# Reading a minibinder interface on a CheX-like protein

A phenylalanine on a β-strand sits at the center of this site, with nonpolar binder side chains gathered around it. It belongs to the target, a chemotaxis phosphatase CheX-like domain-containing protein from Heliobacteriaceae.

Target sequence: MRNSLAGSTKEVLRSMAGILVDEQPCPVGGGFKTTCDYTGAMLVIGRRTAMITLSMNREAATLVVAYMTGISPTELGEDDVADGMAELVNMIAGSSKSSLVGTDFHFRITLPFVLVGENQHIVYKSKPVDRCRHYFAGDIEAILELVYLEG

Starting binder, 68 residues: MEVEAEHRDGATVLALRIPVEPDSDPFVEIEAEFEGPSNVAYYYDGDTVTRVEMTDDGVRRTRRPRLR

The two are predicted to dock like this:
């Protein structure tokens, strides 16, 4: 699931937005450059319950959605960018789910949601069992995170 | 999905309750924290989008058809 989601993220960005990124080691310490201004999120249900999040700064999210829609970045409002982020997460999760059909590792997706703000982050009520973070860089920067929850 | 503004220790945050199944009682609870002046959540239910914004001035909820 975690490797399938990372592959799907790269492929969906390429196919839907024409945006090229590669997975790179996460920056450590104060070297982390991407703020989380837009976060597309989705709960996924398999053997465990997990939260998928895809986070970008405002400029990156706007650019991605501009390419997905063919609308100029200067014409996009917050609602447009949020809707695009929701679609993006849904496509990434859906692509990953399709690759696992017929296996014991299949999962169900839920409806997406989007968080918008300056340098936001999610606080989980229960301490997560595990976290998997994928950092992408290239035409834009993005963070894909998979947080396994106690269920 | 439910999104509420909550006061906690004199602060206001967006609390989100995400159902594990449609119309089910089991849900995941999270909180969204922000450094800026506003916290916004968008959630999607069929062809309807609900936007919940919390600012220093209060909570604003709007609903609209999906634009795209």
């Amino acid at each position: 699931m975690r490797n399938s989601l990372a592959g799907s993220t790269k492929e969906v960005l390429r196919s839907m937005a024409g945006i090229l990124v590669d997975e790179q080691p996460c920056p450590v310490g104060g070297g982390f450059k991407t703020t989380c201004d837009y976060t597309g999120a989705m709960l996924v249900i398999g053997r465990r319950t997990a939260m998928i999040t895809l986070s970008m700064n405002r400029e990156a999210a706007t650019l991605v959605v501009a390419y997905m829609t063919g609308i100029s970045p200067t014409e996009l409002g917050e609602d447009d960018v949020a809707d695009g982020m929701a679609e993006l997460v849904n496509m990434i999760a859906g692509s990953s789910k399709s690759s696992l059909v017929g296996t014991d590792f299949h999962f169900r997706i839920t409806l997406p949601f989007v968080l918008v703000g300056e340098n936001q982050h999610i606080v989980y009520k229960s301490k997560p069992v595990d976290r998997c973070r994928h950092y992408f860089a290239g035409d834009i920067e993005a963070i894909l995170e998979l947080v396994y929850l106690e269920g | 999905m439910e999104v509420e503004a909550e006061h906690r220790d004199g602060a206001t945050v967006l609390a989100l309750r995400i159902p594990v199944e449609p119309d089910s009682d089991p849900f995941v609870e999270i909180e969204a924290e922000f450094e800026g002046p506003s916290n916004v959540a968008y959630y999607y239910d069929g062809d309807t989008v609900t936007r919940v914004e919390m600012t220093d001035d209060g909570v604003r909820r709007t609903r609209r058809p999906r634009l795209r």

All structures and binding outcomes here are computed predictions, and none comes from an experiment.

That phenylalanine, F113, meets binder M1, L16, I18, I30 and Y44. The binder's third strand pairs with the target backbone from E118 to K125, and its fourth pairs with V114 and V116. Nearby lies an acidic target helix carrying D79, D80 and D83. Each mutant is built on the best design so far and compared with it.

## The acidic helix and the rim

R64Q with L67D, in the binder's sixth strand and tail, is predicted to be neutral. R64 gives up its salt bridges to target D79 and D83, and neither new residue holds a steady contact. Binder R66 picks up D83, which may compensate.

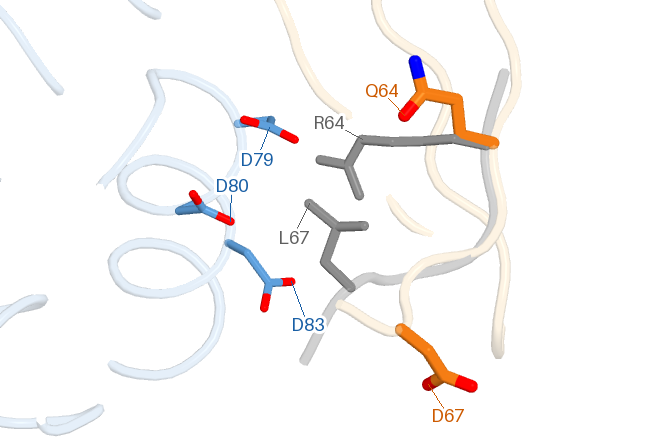
R64Q and L67D near target D79, D80 and D83, with old side chains gray, new ones orange and target residues blue. Each close-up shows one of several predicted models, with close polar atoms joined by dashes; the text goes by what most predictions agree on, which may be fewer bonds.

L67M alone leaves predicted binding unchanged. The leucine only grazes the acidic helix and the methionine finds no lasting partner, so little seems to be at stake.

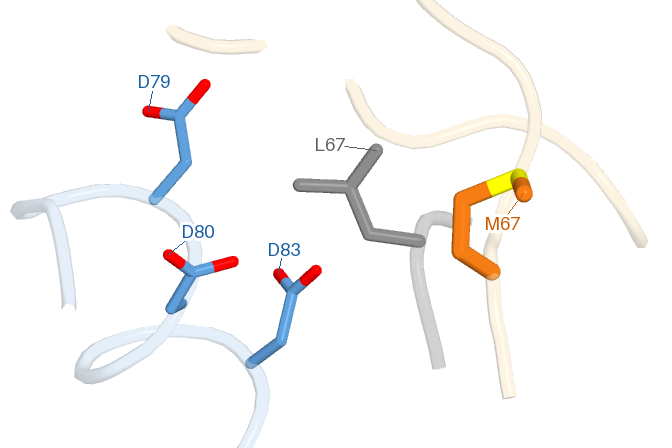
L67M beside target D79, D80 and D83.

The loop mutation E21M is also neutral in the calculation. A salt bridge to target R108 becomes a packing contact with the same arginine, suggesting that the charge pair is dispensable.

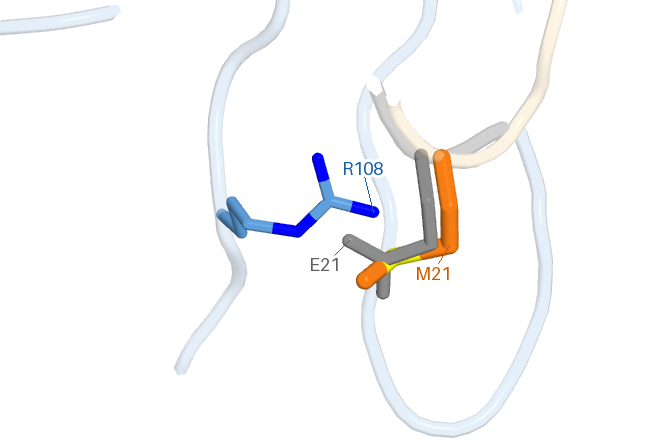
E21M with target R108.

## Along the paired strands

Combining V20N in that loop with E29Y and E33N in the third strand makes no real difference to predicted binding. N20 keeps the valine's contacts with target I45 and R108. Y29 loses the salt bridge to target K125 and N33 the side-chain hydrogen bond to H121, but both stay paired through the backbone, which may matter more.

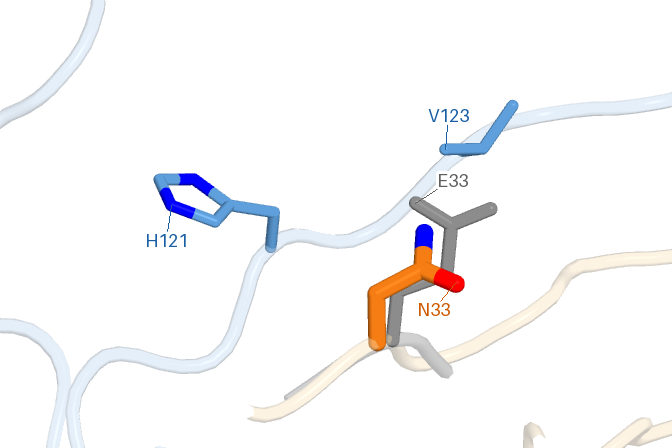
E33N opposite target H121 and V123.

E35Q, at the end of the third strand, is predicted to be neutral. The glutamate's hydrogen bonds to target E118 and N119 disappear, and glutamine merely brushes E118. This end of the pairing appears to contribute little.

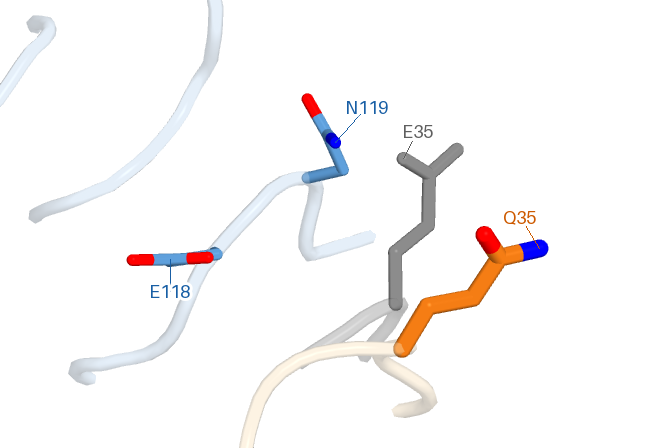
E35Q near target E118 and N119.

The mutant carrying L16Y, A32M and Y42K, on strands two to four, is strongly disfavored by the calculation. Y16 keeps target F113 but loses L115, while M32 turns from L115 to F113, I122 and Y124. K42 trades the tyrosine's packing for salt bridges to target D79 and D83. Crowding around F113 is a plausible cause, though no single mutation can be blamed.

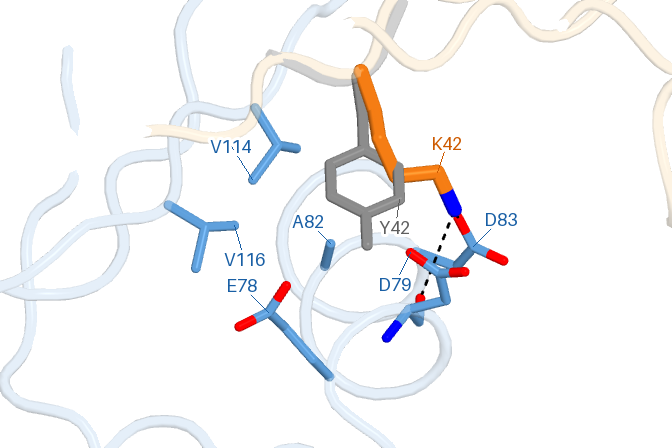
Y42K among target E78, D79, A82, D83, V114 and V116.

With E21D, I30L and Y43W, predicted binding is about the same. The shorter D21 hardly reaches target R108, and W43 on the fourth strand stays marginal. L30 loses F113 but still rests against target I122 and Y124, so a similar aliphatic residue seems acceptable there.

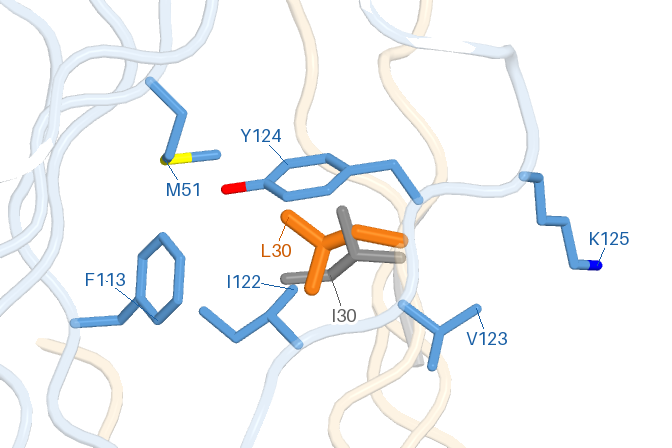
I30L with target M51, F113 and I122 through K125.

E35I has no appreciable predicted effect. Isoleucine keeps the backbone hydrogen bond to target E118 and drops the N119 contacts, again suggesting that the glutamate is optional.

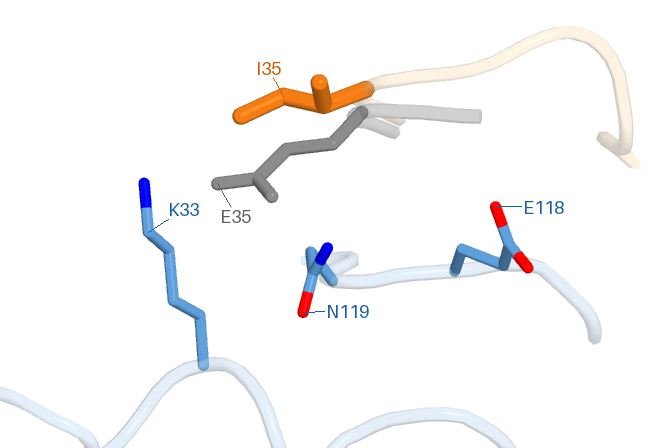
E35I near target K33, E118 and N119.

## The fourth strand and the tail

In the tail, L67F is computed to be neutral. The ring only skims target D83, and this acidic surface presumably offers little to a larger hydrophobe.

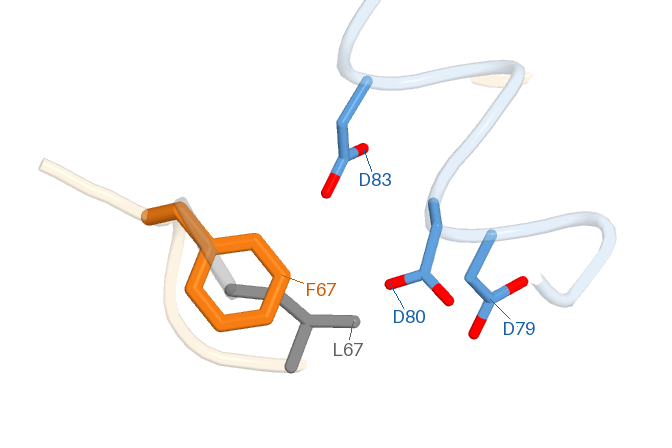
L67F beside target D79, D80 and D83.

Pairing I30L with Y44P leaves predicted binding unchanged. L30 again lets go of F113. Y44 had hydrogen-bonded to target A82 and D83 and lain against A86, F113 and V114, whereas proline contacts L111. The contacts do not explain why so much can go at no cost.

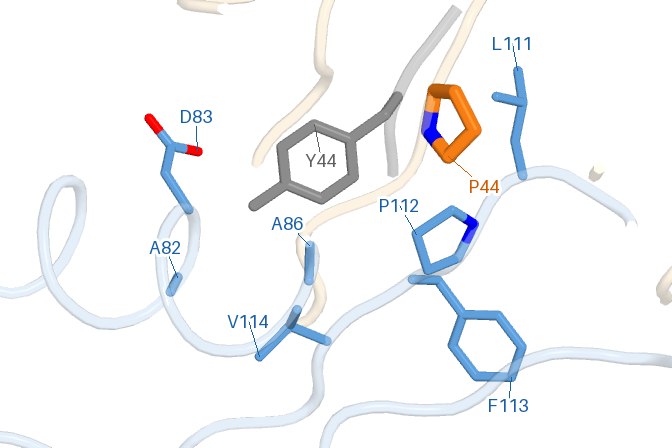
Y44P with target A82, D83, A86 and L111 through V114.

Y43T, Y44T and L67V together are predicted to be neutral. Like proline, T44 leaves the helix for target L111, while T43 and V67 remain peripheral. Evidently the calculation does not require a ring at binder position 44.

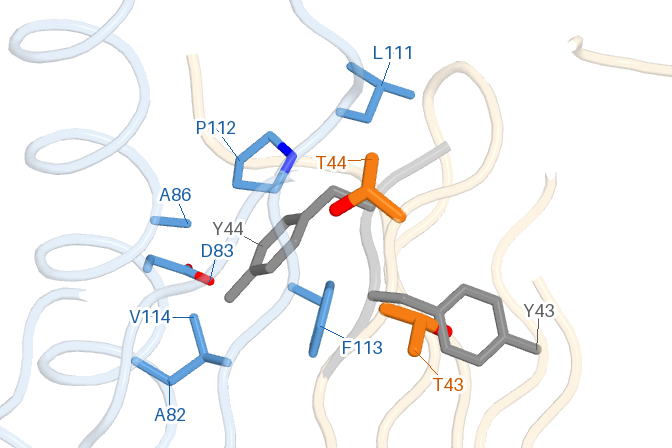
Y44T and Y43T with target A82, D83, A86 and L111 through V114.

The calculation neither favors nor disfavors G36H with Y42N. The loop histidine settles against target E118. N42 sheds the tyrosine's contacts with target E78, D79, A82 and V116 but keeps its backbone bond to V114, and binder Y44 now pairs with target P112.

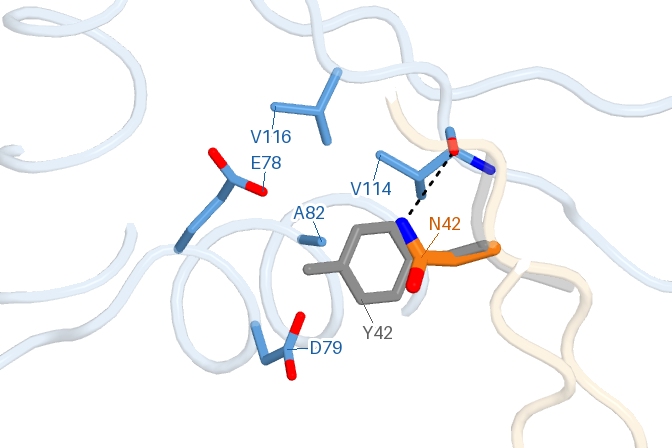
Y42N, from the mutant with G36H, near target E78, D79, A82, V114 and V116.

Y42N with R64S is likewise predicted to be neutral, so the start remains the best design so far. N42 again holds only the V114 backbone, and S64 loses the arginine's salt bridges to the helix. A new bridge from binder R66 to target E87 may offset that.

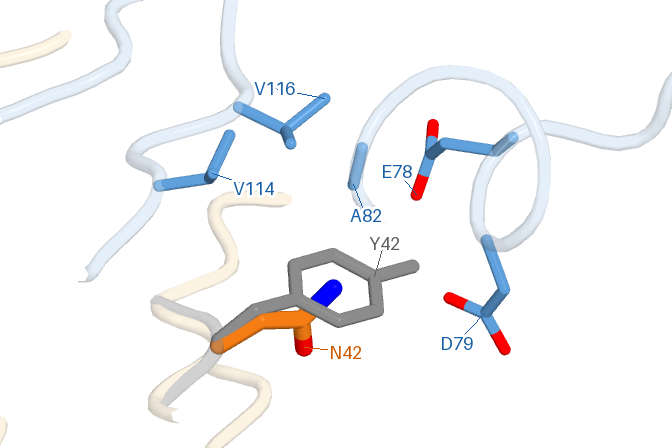
Y42N, from the mutant with R64S, near target E78, D79, A82, V114 and V116.

Y42D alone is predicted to boost binding and is carried forward. Aspartate keeps the V114 backbone bond, loses the ring's contacts and sits near target D83, where like charges should repel. Binder Y43 and D45 now meet target L111, and Y44 pairs with P112. Those gains also appear in the neutral G36H/Y42N mutant, so the contacts do not fully explain the benefit.

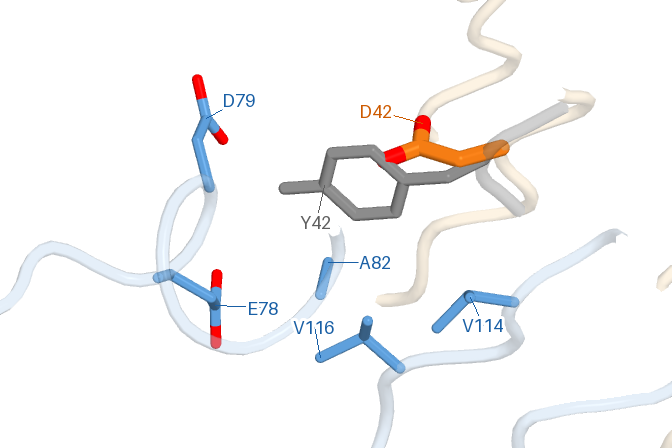
Y42D near target E78, D79, A82, V114 and V116.

## The third strand and its neighbors

On the Y42D background, L16M, E29I and R64K are predicted to diminish binding sharply. M16 touches target L115 as well as F113, and I29 stays paired with K125. K64 bridges to target D79 but no longer to D83, which also loses a hydrogen bond from binder Y44. These modest changes do not account for so large a drop.

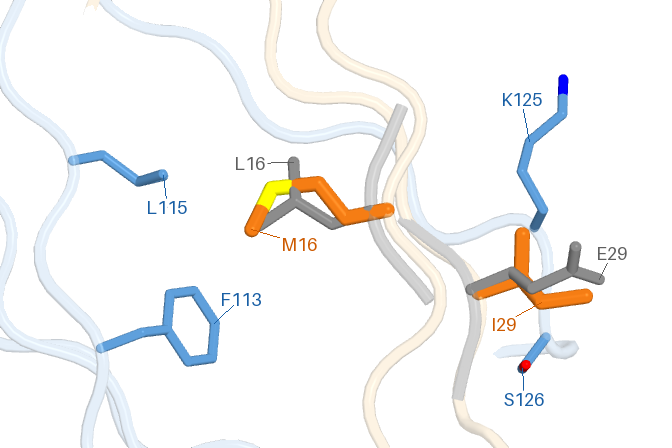
E29I and L16M with target F113, L115, K125 and S126.

Predicted binding is reduced by E33Q with L67H, and both are left behind. Q33 adds packing against target H121 and V123. L67, which in this background lies against target D79 and D80, gives way to a histidine hydrogen-bonded to D80, and binder L16 loses F113. The lost packing may outweigh the gains, but the two mutations cannot be separated.

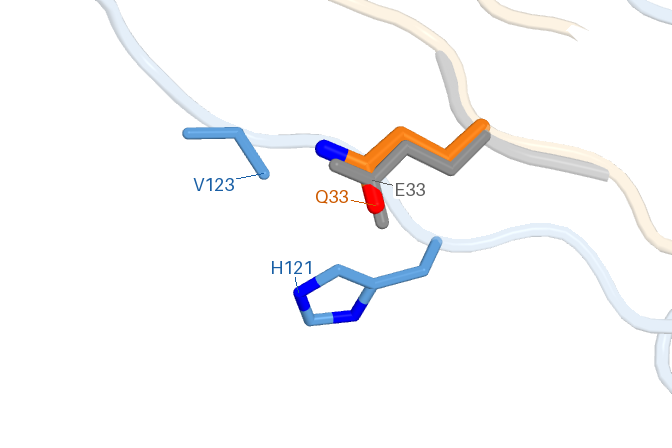
E33Q opposite target H121 and V123.

E33I with F34S is predicted to be beneficial, and both join Y42D in the best design so far. I33 keeps the backbone pairing with target H121 and adds side-chain contact. S34 replaces the ring's packing along target L115 to G117 and Q120 with a hydrogen bond to the E118 backbone. Isoleucine's preference for strands or serine's smaller size could help, but neither is tested alone.

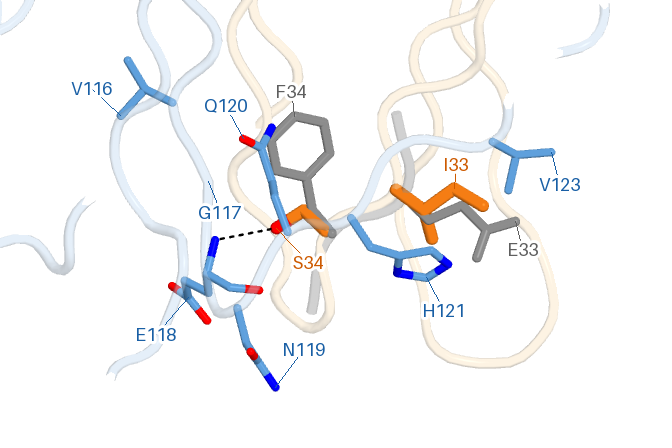
F34S and E33I along target V116 through H121 and V123.

I30R is predicted to be severely deleterious and is not kept. Isoleucine nestles among target M51, F113, I122 and Y124, whereas arginine lies against L149. The binder shifts, and its third strand loses backbone bonds to target V123 and K125. Most likely this nonpolar patch cannot house a long, charged side chain.

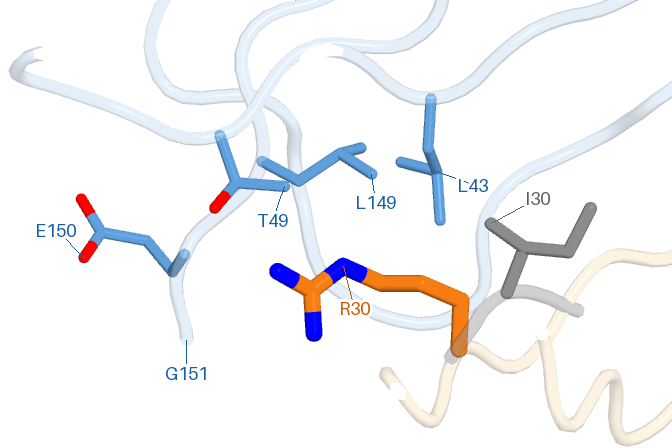
I30R, with the old binder laid onto the new pose, near target L43, T49, L149, E150 and G151.

P26R, N39A and Y43G together improve predicted binding and are retained. Loop position 26 has no stable target contact before or after. On the fourth strand, A39 loses a hydrogen bond to target Q120, and G43 loses the tyrosine's contact with L111. Elsewhere, binder L16, A32 and S34 gain packing with target L115, Q120 and G117, respectively. Smaller side chains may let the sheet settle, though the credit cannot be assigned.

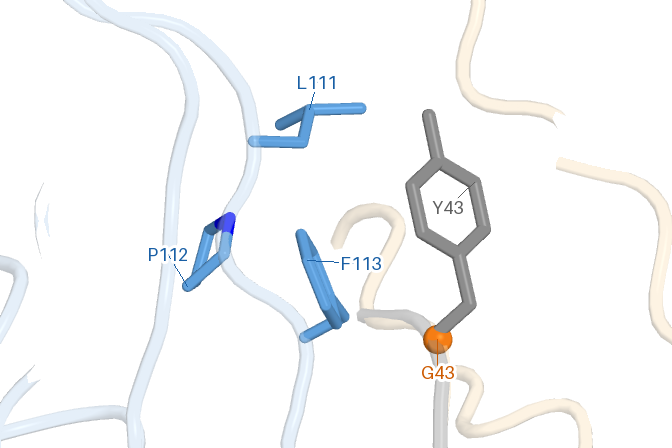
Y43G beside target L111, P112 and F113.

## The interface as a whole

The best design overall carries P26R, E33I, F34S, N39A, Y42D and Y43G. Its predicted binding is far better than that of the start, and its interface is modelled with confidence.

Final sequence: MEVEAEHRDGATVLALRIPVEPDSDRFVEIEAISEGPSAVADGYDGDTVTRVEMTDDGVRRTRRPRLR

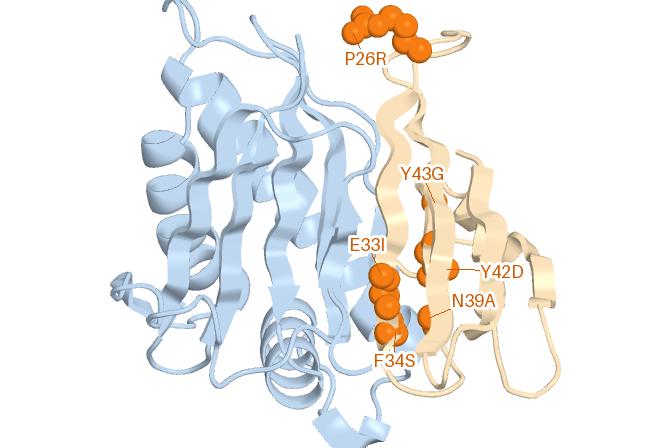
The final complex, with the target pale blue, the binder pale orange and side chains that differ from the start as orange spheres.

The predictions favor a binder that pairs with the target's strands. Binder positions 29, 31, 33 and 35 bond to the backbone of target K125, V123, H121 and E118, while 40, 42 and 44 bond to V116, V114 and P112. Nonpolar binder L16, I18, V28 and I30 cover the patch around target L43 and F113. Position 30 gives the clearest lesson: isoleucine fits, leucine is tolerated, and arginine disrupts the modelled pairing.

At binder position 42, the calculation prefers aspartate to tyrosine despite the acidic neighbors. It also favors isoleucine at 33 with serine at 34, and small residues at 39 and 43 alongside R26, although these are supported only as groups. Binder R51, R64 and R68 complement the acidic helix, but individual salt bridges often prove expendable, and positions 21, 35, 44 and 67 tolerate substitution in the starting design.

Above all, the predictions argue against a long, charged residue at position 30. They also suggest caution with extra bulk near target F113 and with replacing binder L16, since both combinations that change it fare much worse.